The target was the bacterial acyl-CoA thioester hydrolase YbgC.

Target sequence: MARSDFDFHFPFRIRYSEVDGQRVVFNAHYLTYFDTAITEFLRSREIGYNDHFSPDTFDFHLVKATVEYKRPIRFDDEIDVCVRIGAAGRSSVTFAIEIHPKGEDALLSTGEIIWVYTDMKAGRSAPVPGWFLERMGWQGA

Starting minibinder: GKNLELKIVPLPGDDGLTITLEMVRTPDSARLTIILNPEYLSLTEEERKEYEELFEKALEIADEELVEFFREN

A model of the two together, with the target as the first chain:
Amino acid sequence: MARSDFDFHFPFRIRYSEVDGQRVVFNAHYLTYFDTAITEFLRSREIGYNDHFSPDTFDFHLVKATVEYKRPIRFDDEIDVCVRIGAAGRSSVTFAIEIHPKGEDALLSTGEIIWVYTDMKAGRSAPVPGWFLERMGWQGA
Amino acid sequence: GKNLELKIVPLPGDDGLTITLEMVRTPDSARLTIILNPEYLSLTEEERKEYEELFEKALEIADEELVEFFREN
């Protein structure tokens, strides 16, 4: 449960438009932080999302999101959104996420994002490609 | 209590599209869990748009609960 368990993080500085009148970040922005960090995680492994996935062919779909809030995140905070793959099933990939203050071990939030790989034309789940898991460095790929 | 559970049925009819949103509080944290209906993949583009709008409204409700949590802690 330490930031050292993660190989990847993406930095954010919290903008004024992302906080409410109580000066804390809204829920929707946490999900945006997670999504952005996952996309950048893929990019760091040389997977450009739009080069490989499309709503017209094969794509990932979000099926579950969990956010745990420990401490508020406020305007002008600098945070690190750390991402790793926590699990992979036949058709699913689970991303484990932690939010820390920039360069610190304190825990602001955790997240879990579950994607299902989908054959969009067939309208059903499909096996996660082996090349994807291998490039992401997942064991057993 | 301290828990919020919301089931959203965006389409008229029986088993339409659902979003399950649960917020659970402990003394030192709050947890939001969102589960999307697997049938989302069979929706038309127009139905998906309605679904996404309802999802955004559900997040607004959860935000009200989160603000209260941070105010109290």

Every structure and every effect on binding described here came from computation, not experiment.

The first mutant, V67R, left the predicted affinity essentially unaltered. In the binder's second helix, V67 had rested against target Q22, whereas arginine formed a salt bridge with target D20. One contact was apparently traded for another of similar worth, and the starting design remained the parent.

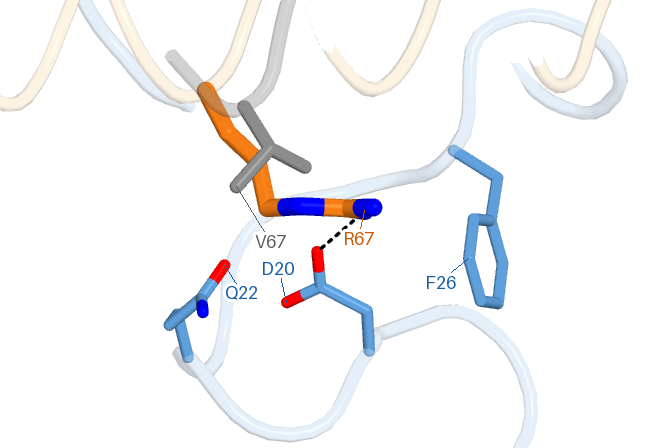
V67R near target D20, Q22 and F26, with the old side chain in gray, the new one in orange and target residues in blue. Each close-up shows one of several predicted models, with close polar atoms joined by dashes; the discussion ignores those that don't recur across predictions.

L32N+D63Q was likely a poorer binder than the parent. Binder L32, in the third strand, had paired through its backbone with target V67. Binder D63, in the second helix, had lain against target F26 and N27 and hydrogen-bonded to the latter. The mutant could not be placed reliably on the target. Asparagine may have weakened the strand, or glutamine may have fitted poorly at N27, but the two effects could not be separated.

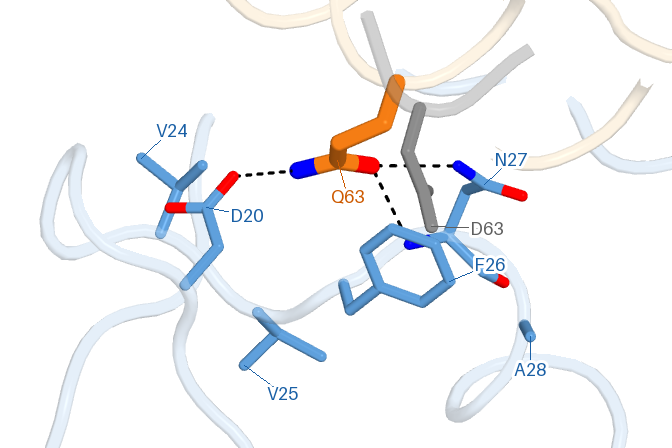
D63Q beside target F26, N27 and A28.

For I34Q, binding was expected to be weaker than the parent's. Binder I34 had joined the third strand to target A65 by backbone hydrogen bonding, and with glutamine no dependable complex emerged. Since glutamine has the same backbone groups, the loss suggested that isoleucine's branched, nonpolar side chain helped hold the strand in place.

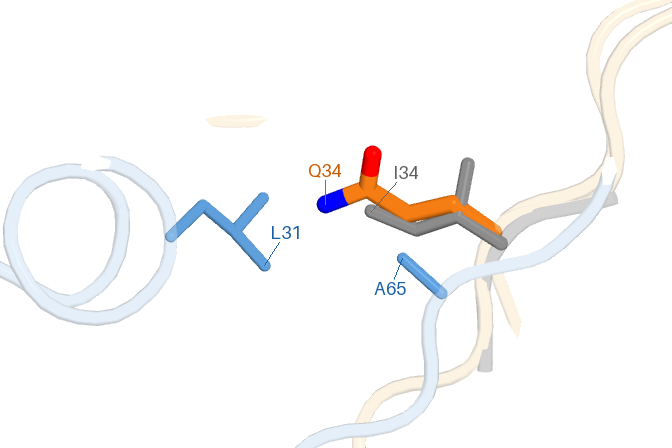
I34Q beside target L31 and A65.

Predicted affinity was also compromised in I34D+R48K, whose position on the target was uncertain. Binder R48, in the second helix, had made no lasting contact with the target. Suspicion therefore fell on aspartate, a charged residue and a poor strand former, at the position that had paired with target A65, although this mutant alone could not establish the cause.

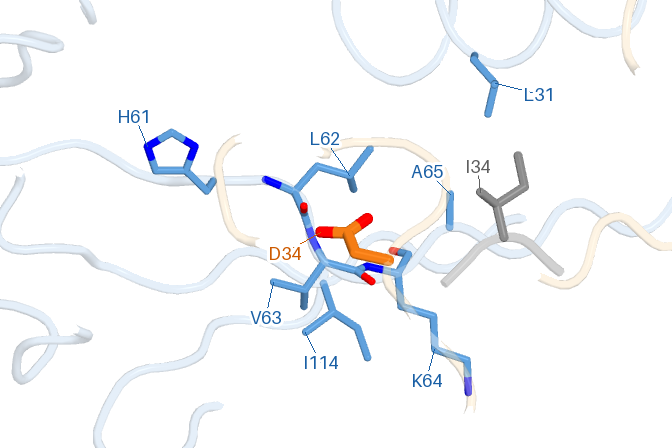
I34D laid onto the parent's pose, near target L31, K64 and A65.

L32I was likely on par with the parent. Isoleucine preserved the backbone pairing with target V67 and added contact with target Y69. Nearby, binder R31 settled against target E68, and binder T33 hydrogen-bonded to target T66. These additions brought no clear advantage, so the swap was not kept.

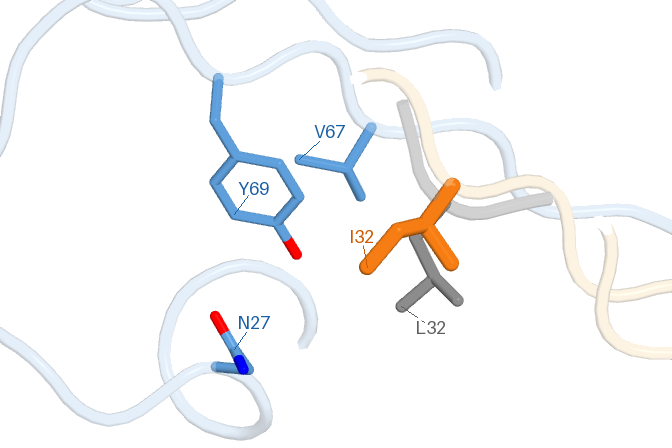
L32I among target N27, V67 and Y69.

With I34A, weaker binding was predicted, and the pairing with target A65 again gave way to an uncertain placement. Alanine introduces no polar group and merely removes bulk. Together, the glutamine, aspartate and alanine mutants suggested that binder position 34 needed a sizeable hydrophobic side chain, whether to support the binder's fold or to seat it on the target.

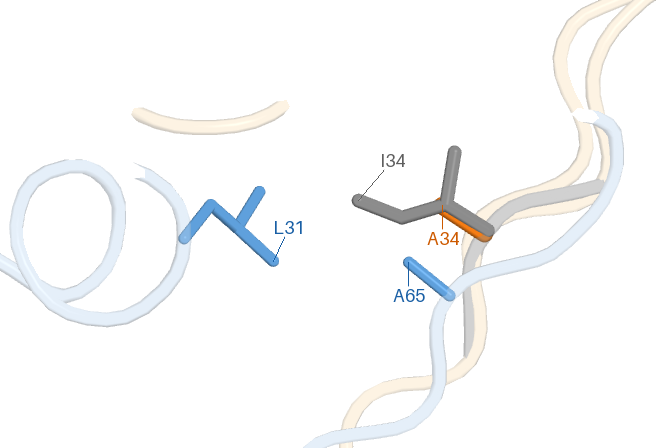
I34A beside target L31 and A65.

A30I left the computed affinity about where it was. Like alanine, isoleucine paired this part of the third strand with the backbone of target Y69, but it also leaned on that tyrosine. Binder D28 gained a salt bridge to target K70. There was evidently room for a larger side chain, though filling it this way did not displace the parent.

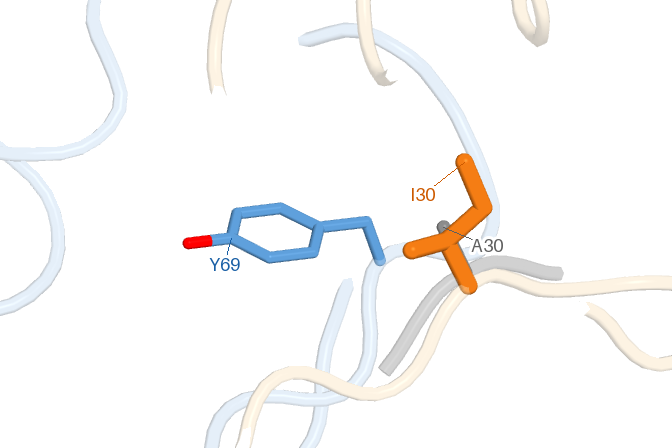
A30I beside target Y69.

I35D probably bound about as well as the parent. Binder I35 had lain against target K64; aspartate kept that contact and added a salt bridge, while binder A30 gained contact with target Y69. Neighboring side chains in a strand point in opposite directions, which may explain why a charge was tolerated here, facing a lysine, when the mutant with aspartate at position 34 had fared poorly.

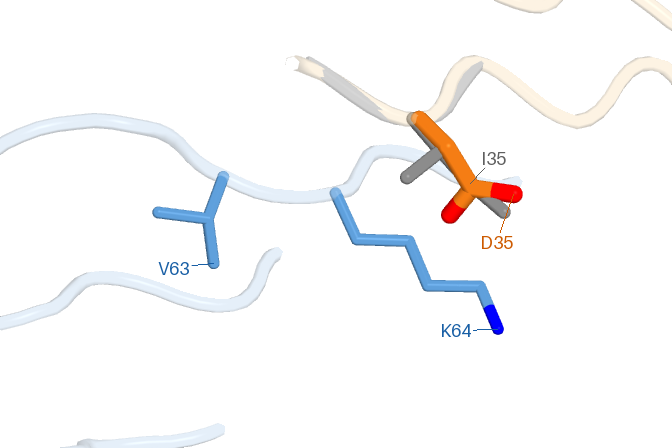
I35D beside target V63 and K64.

For R48E+E64K, binding was expected to match the parent's. Both swaps reversed charges in the binder's second helix, but neither position engaged the target consistently before or after, which probably explained the indifference.

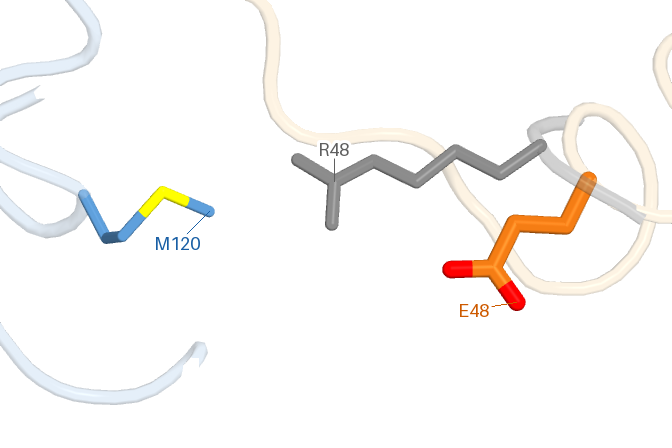
R48E with target M120.

D28E made no appreciable difference to predicted affinity. This binder loop residue only grazed target Y69 and K70, and the longer glutamate did the same. Binder A30 picked up contact with target Y69, without evident benefit.

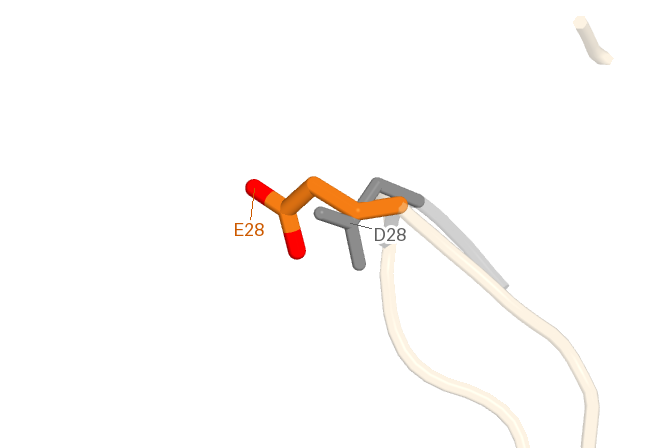
D28E, with no target residue close enough to be drawn.

R48K on its own was likely equivalent to the parent. Neither arginine nor lysine held a contact with the target, and the loss of packing between binder L59 and target L31 carried no clear cost. This strengthened the inference that aspartate had caused the decline in I34D+R48K.

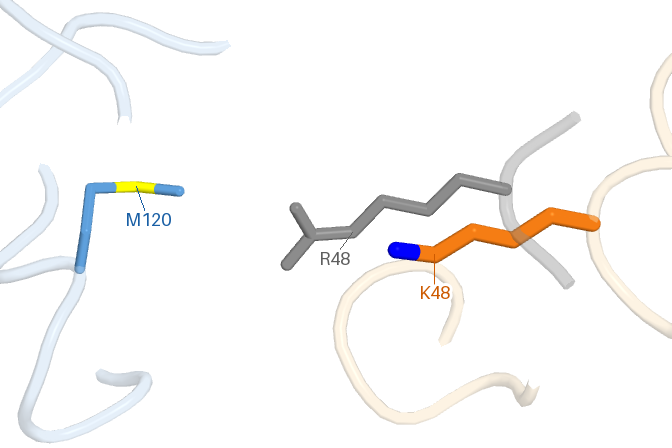
R48K with target M120.

For L41F+R71K, the expectation was again binding comparable to the parent's. In the binder's first helix, L41 had touched target H61, whereas phenylalanine also reached T118, M120, G123 and R124. Lysine at binder position 71 lay against target Q22, which arginine had only brushed, and binder Y40 gained contact with target H61. The contacts did not explain why this broader footprint brought no gain, and the starting design was retained.

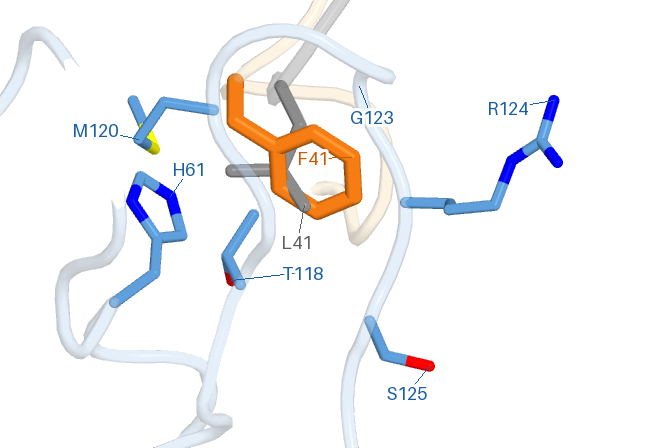
L41F among target H61, T118, M120, G123 and R124.

A30L+F70W improved the predicted affinity. Leucine kept the backbone pairing with target Y69 and added side-chain packing against it. In the binder's second helix, F70 had covered target V24, R71 and P72; the larger tryptophan extended that coverage to Y69 and K70. Binder L66 also gained contact with target N27. Fuller nonpolar packing around the tyrosine was a plausible cause. The neutral result for A30I hinted that tryptophan mattered, but neither swap was tested alone. This mutant became the parent.

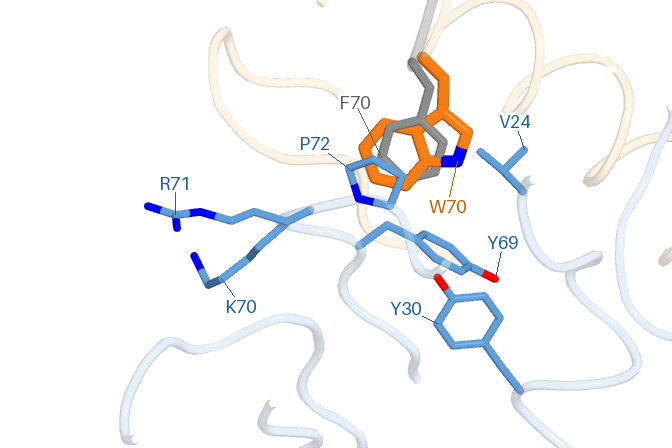
F70W among target V24, Y69, K70, R71 and P72.

D63L+W70D was likely a far poorer binder than the new parent, and no trustworthy complex was obtained. Leucine could not supply the side-chain hydrogen bonding of binder D63 to target N27. Aspartate, meanwhile, put a small charged group where binder W70 had spread across target V24 and Y69 through P72. Either swap, or both, could have loosened the second helix's hold.

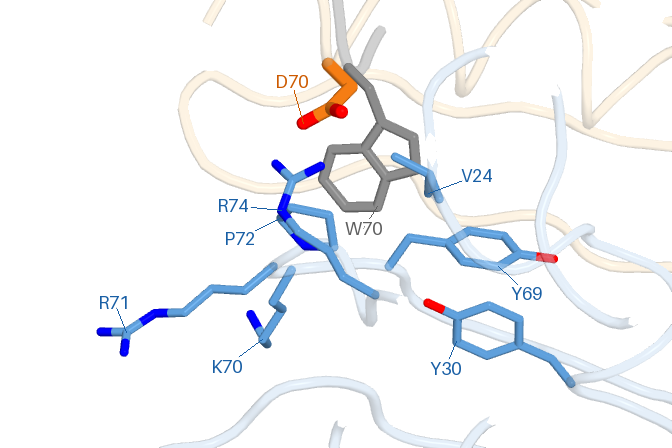
W70D among target V24, Y69, K70, R71 and P72.

For L32E, binding was predicted to be far stronger than the parent's. Leucine's contribution had been its backbone pairing with target V67. Glutamate retained this, lay against target Y69, and hydrogen-bonded to both target N27 and Y69. Its carboxylate apparently satisfied polar groups that neither leucine nor isoleucine could. The earlier asparagine was shorter and uncharged, and had come with D63Q in a different parent, so it did not contradict this reading. L32E was carried forward alongside A30L+F70W.

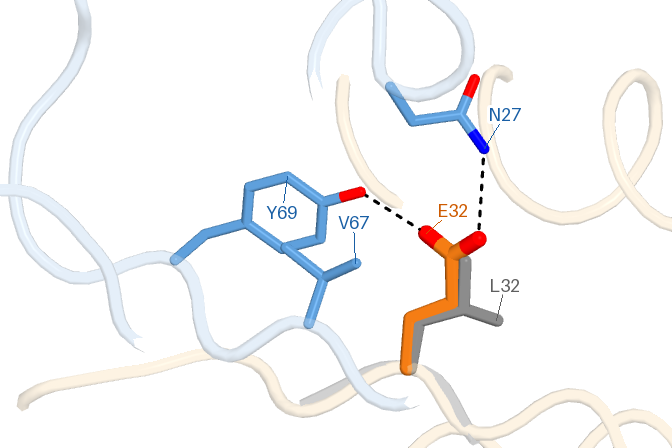
L32E among target N27, V67 and Y69.

Predicted affinity fell sharply with L30K+S42L, which had no convincing placement on the target. Binder L30 had both paired with and pressed against target Y69, while binder S42, in the first helix, had scarcely reached target G123. A charge at a site that had accepted alanine, isoleucine and leucine seemed the likelier problem, but a cost from the bulkier residue at position 42 could not be excluded.

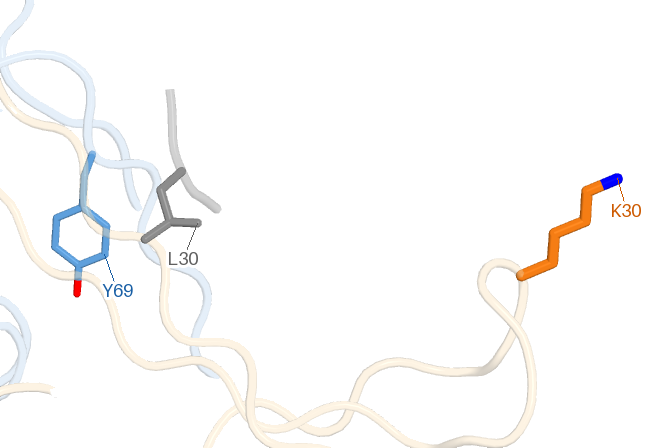
L30K laid onto the parent's pose, beside target Y69.

Y40S+S42V was likely a weaker binder than the parent. In the first helix, binder Y40 had rested on target H61 and hydrogen-bonded to the backbone of target L62; serine sustained neither interaction. Valine at position 42 only skimmed target M120 and G123, and binder F55 lost contact with target L62. Removal of the tyrosine offered the simplest explanation, although it was not isolated. The parent was kept.

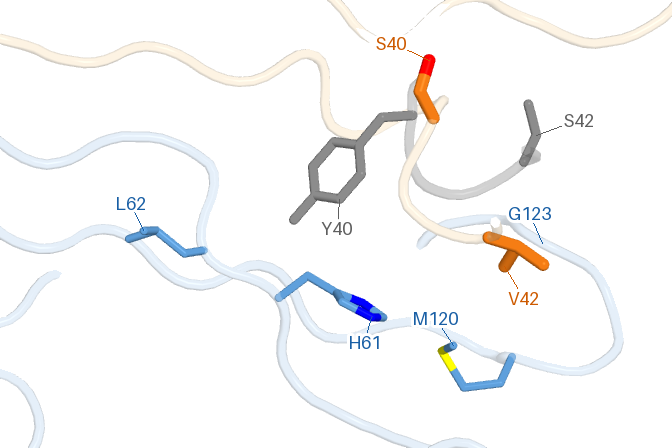
Y40S+S42V near target H61, L62, M120 and G123.

The best design overall was thus A30L+L32E+F70W, which had a confidently modelled interface and was predicted to bind far better than the starting design.

Final sequence: GKNLELKIVPLPGDDGLTITLEMVRTPDSLRETIILNPEYLSLTEEERKEYEELFEKALEIADEELVEFWREN

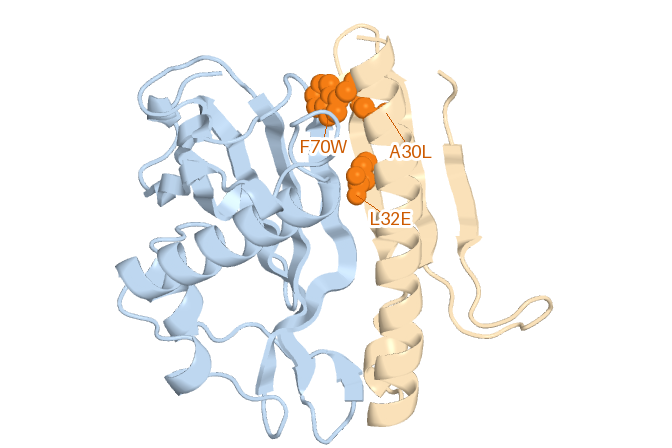
The final complex, with the target in pale blue, the binder in pale orange and the side chains that differ from the start as orange spheres.

The predictions favored a binder strand paired along the target's exposed strand, with binder positions 30, 32, 34 and 36 bonding to the backbones of target Y69, V67, A65 and V63. Along it, they favored a nonpolar residue at position 30, a bulky hydrophobic one such as isoleucine at 34, and above all glutamate at 32, bridging target N27 and Y69. On the strand's other face, binder R31 formed a salt bridge with target E68, and position 35 accepted isoleucine or aspartate opposite target K64.

From the helices, the favored design presented a large aromatic residue at position 70 to target V24 and Y69 through P72, aspartate at 63 to target N27, and tyrosine at 40 to target H61 and L62, although the evidence for each came from paired swaps. The predictions argued against small or polar residues at binder position 34 and, less directly, against lysine at 30, aspartate at 70, or replacing D63 or Y40. Added salt bridges to target D20, K64 or K70 and broader contact around target M120 offered no predicted gain; the gains came around target N27 and Y69.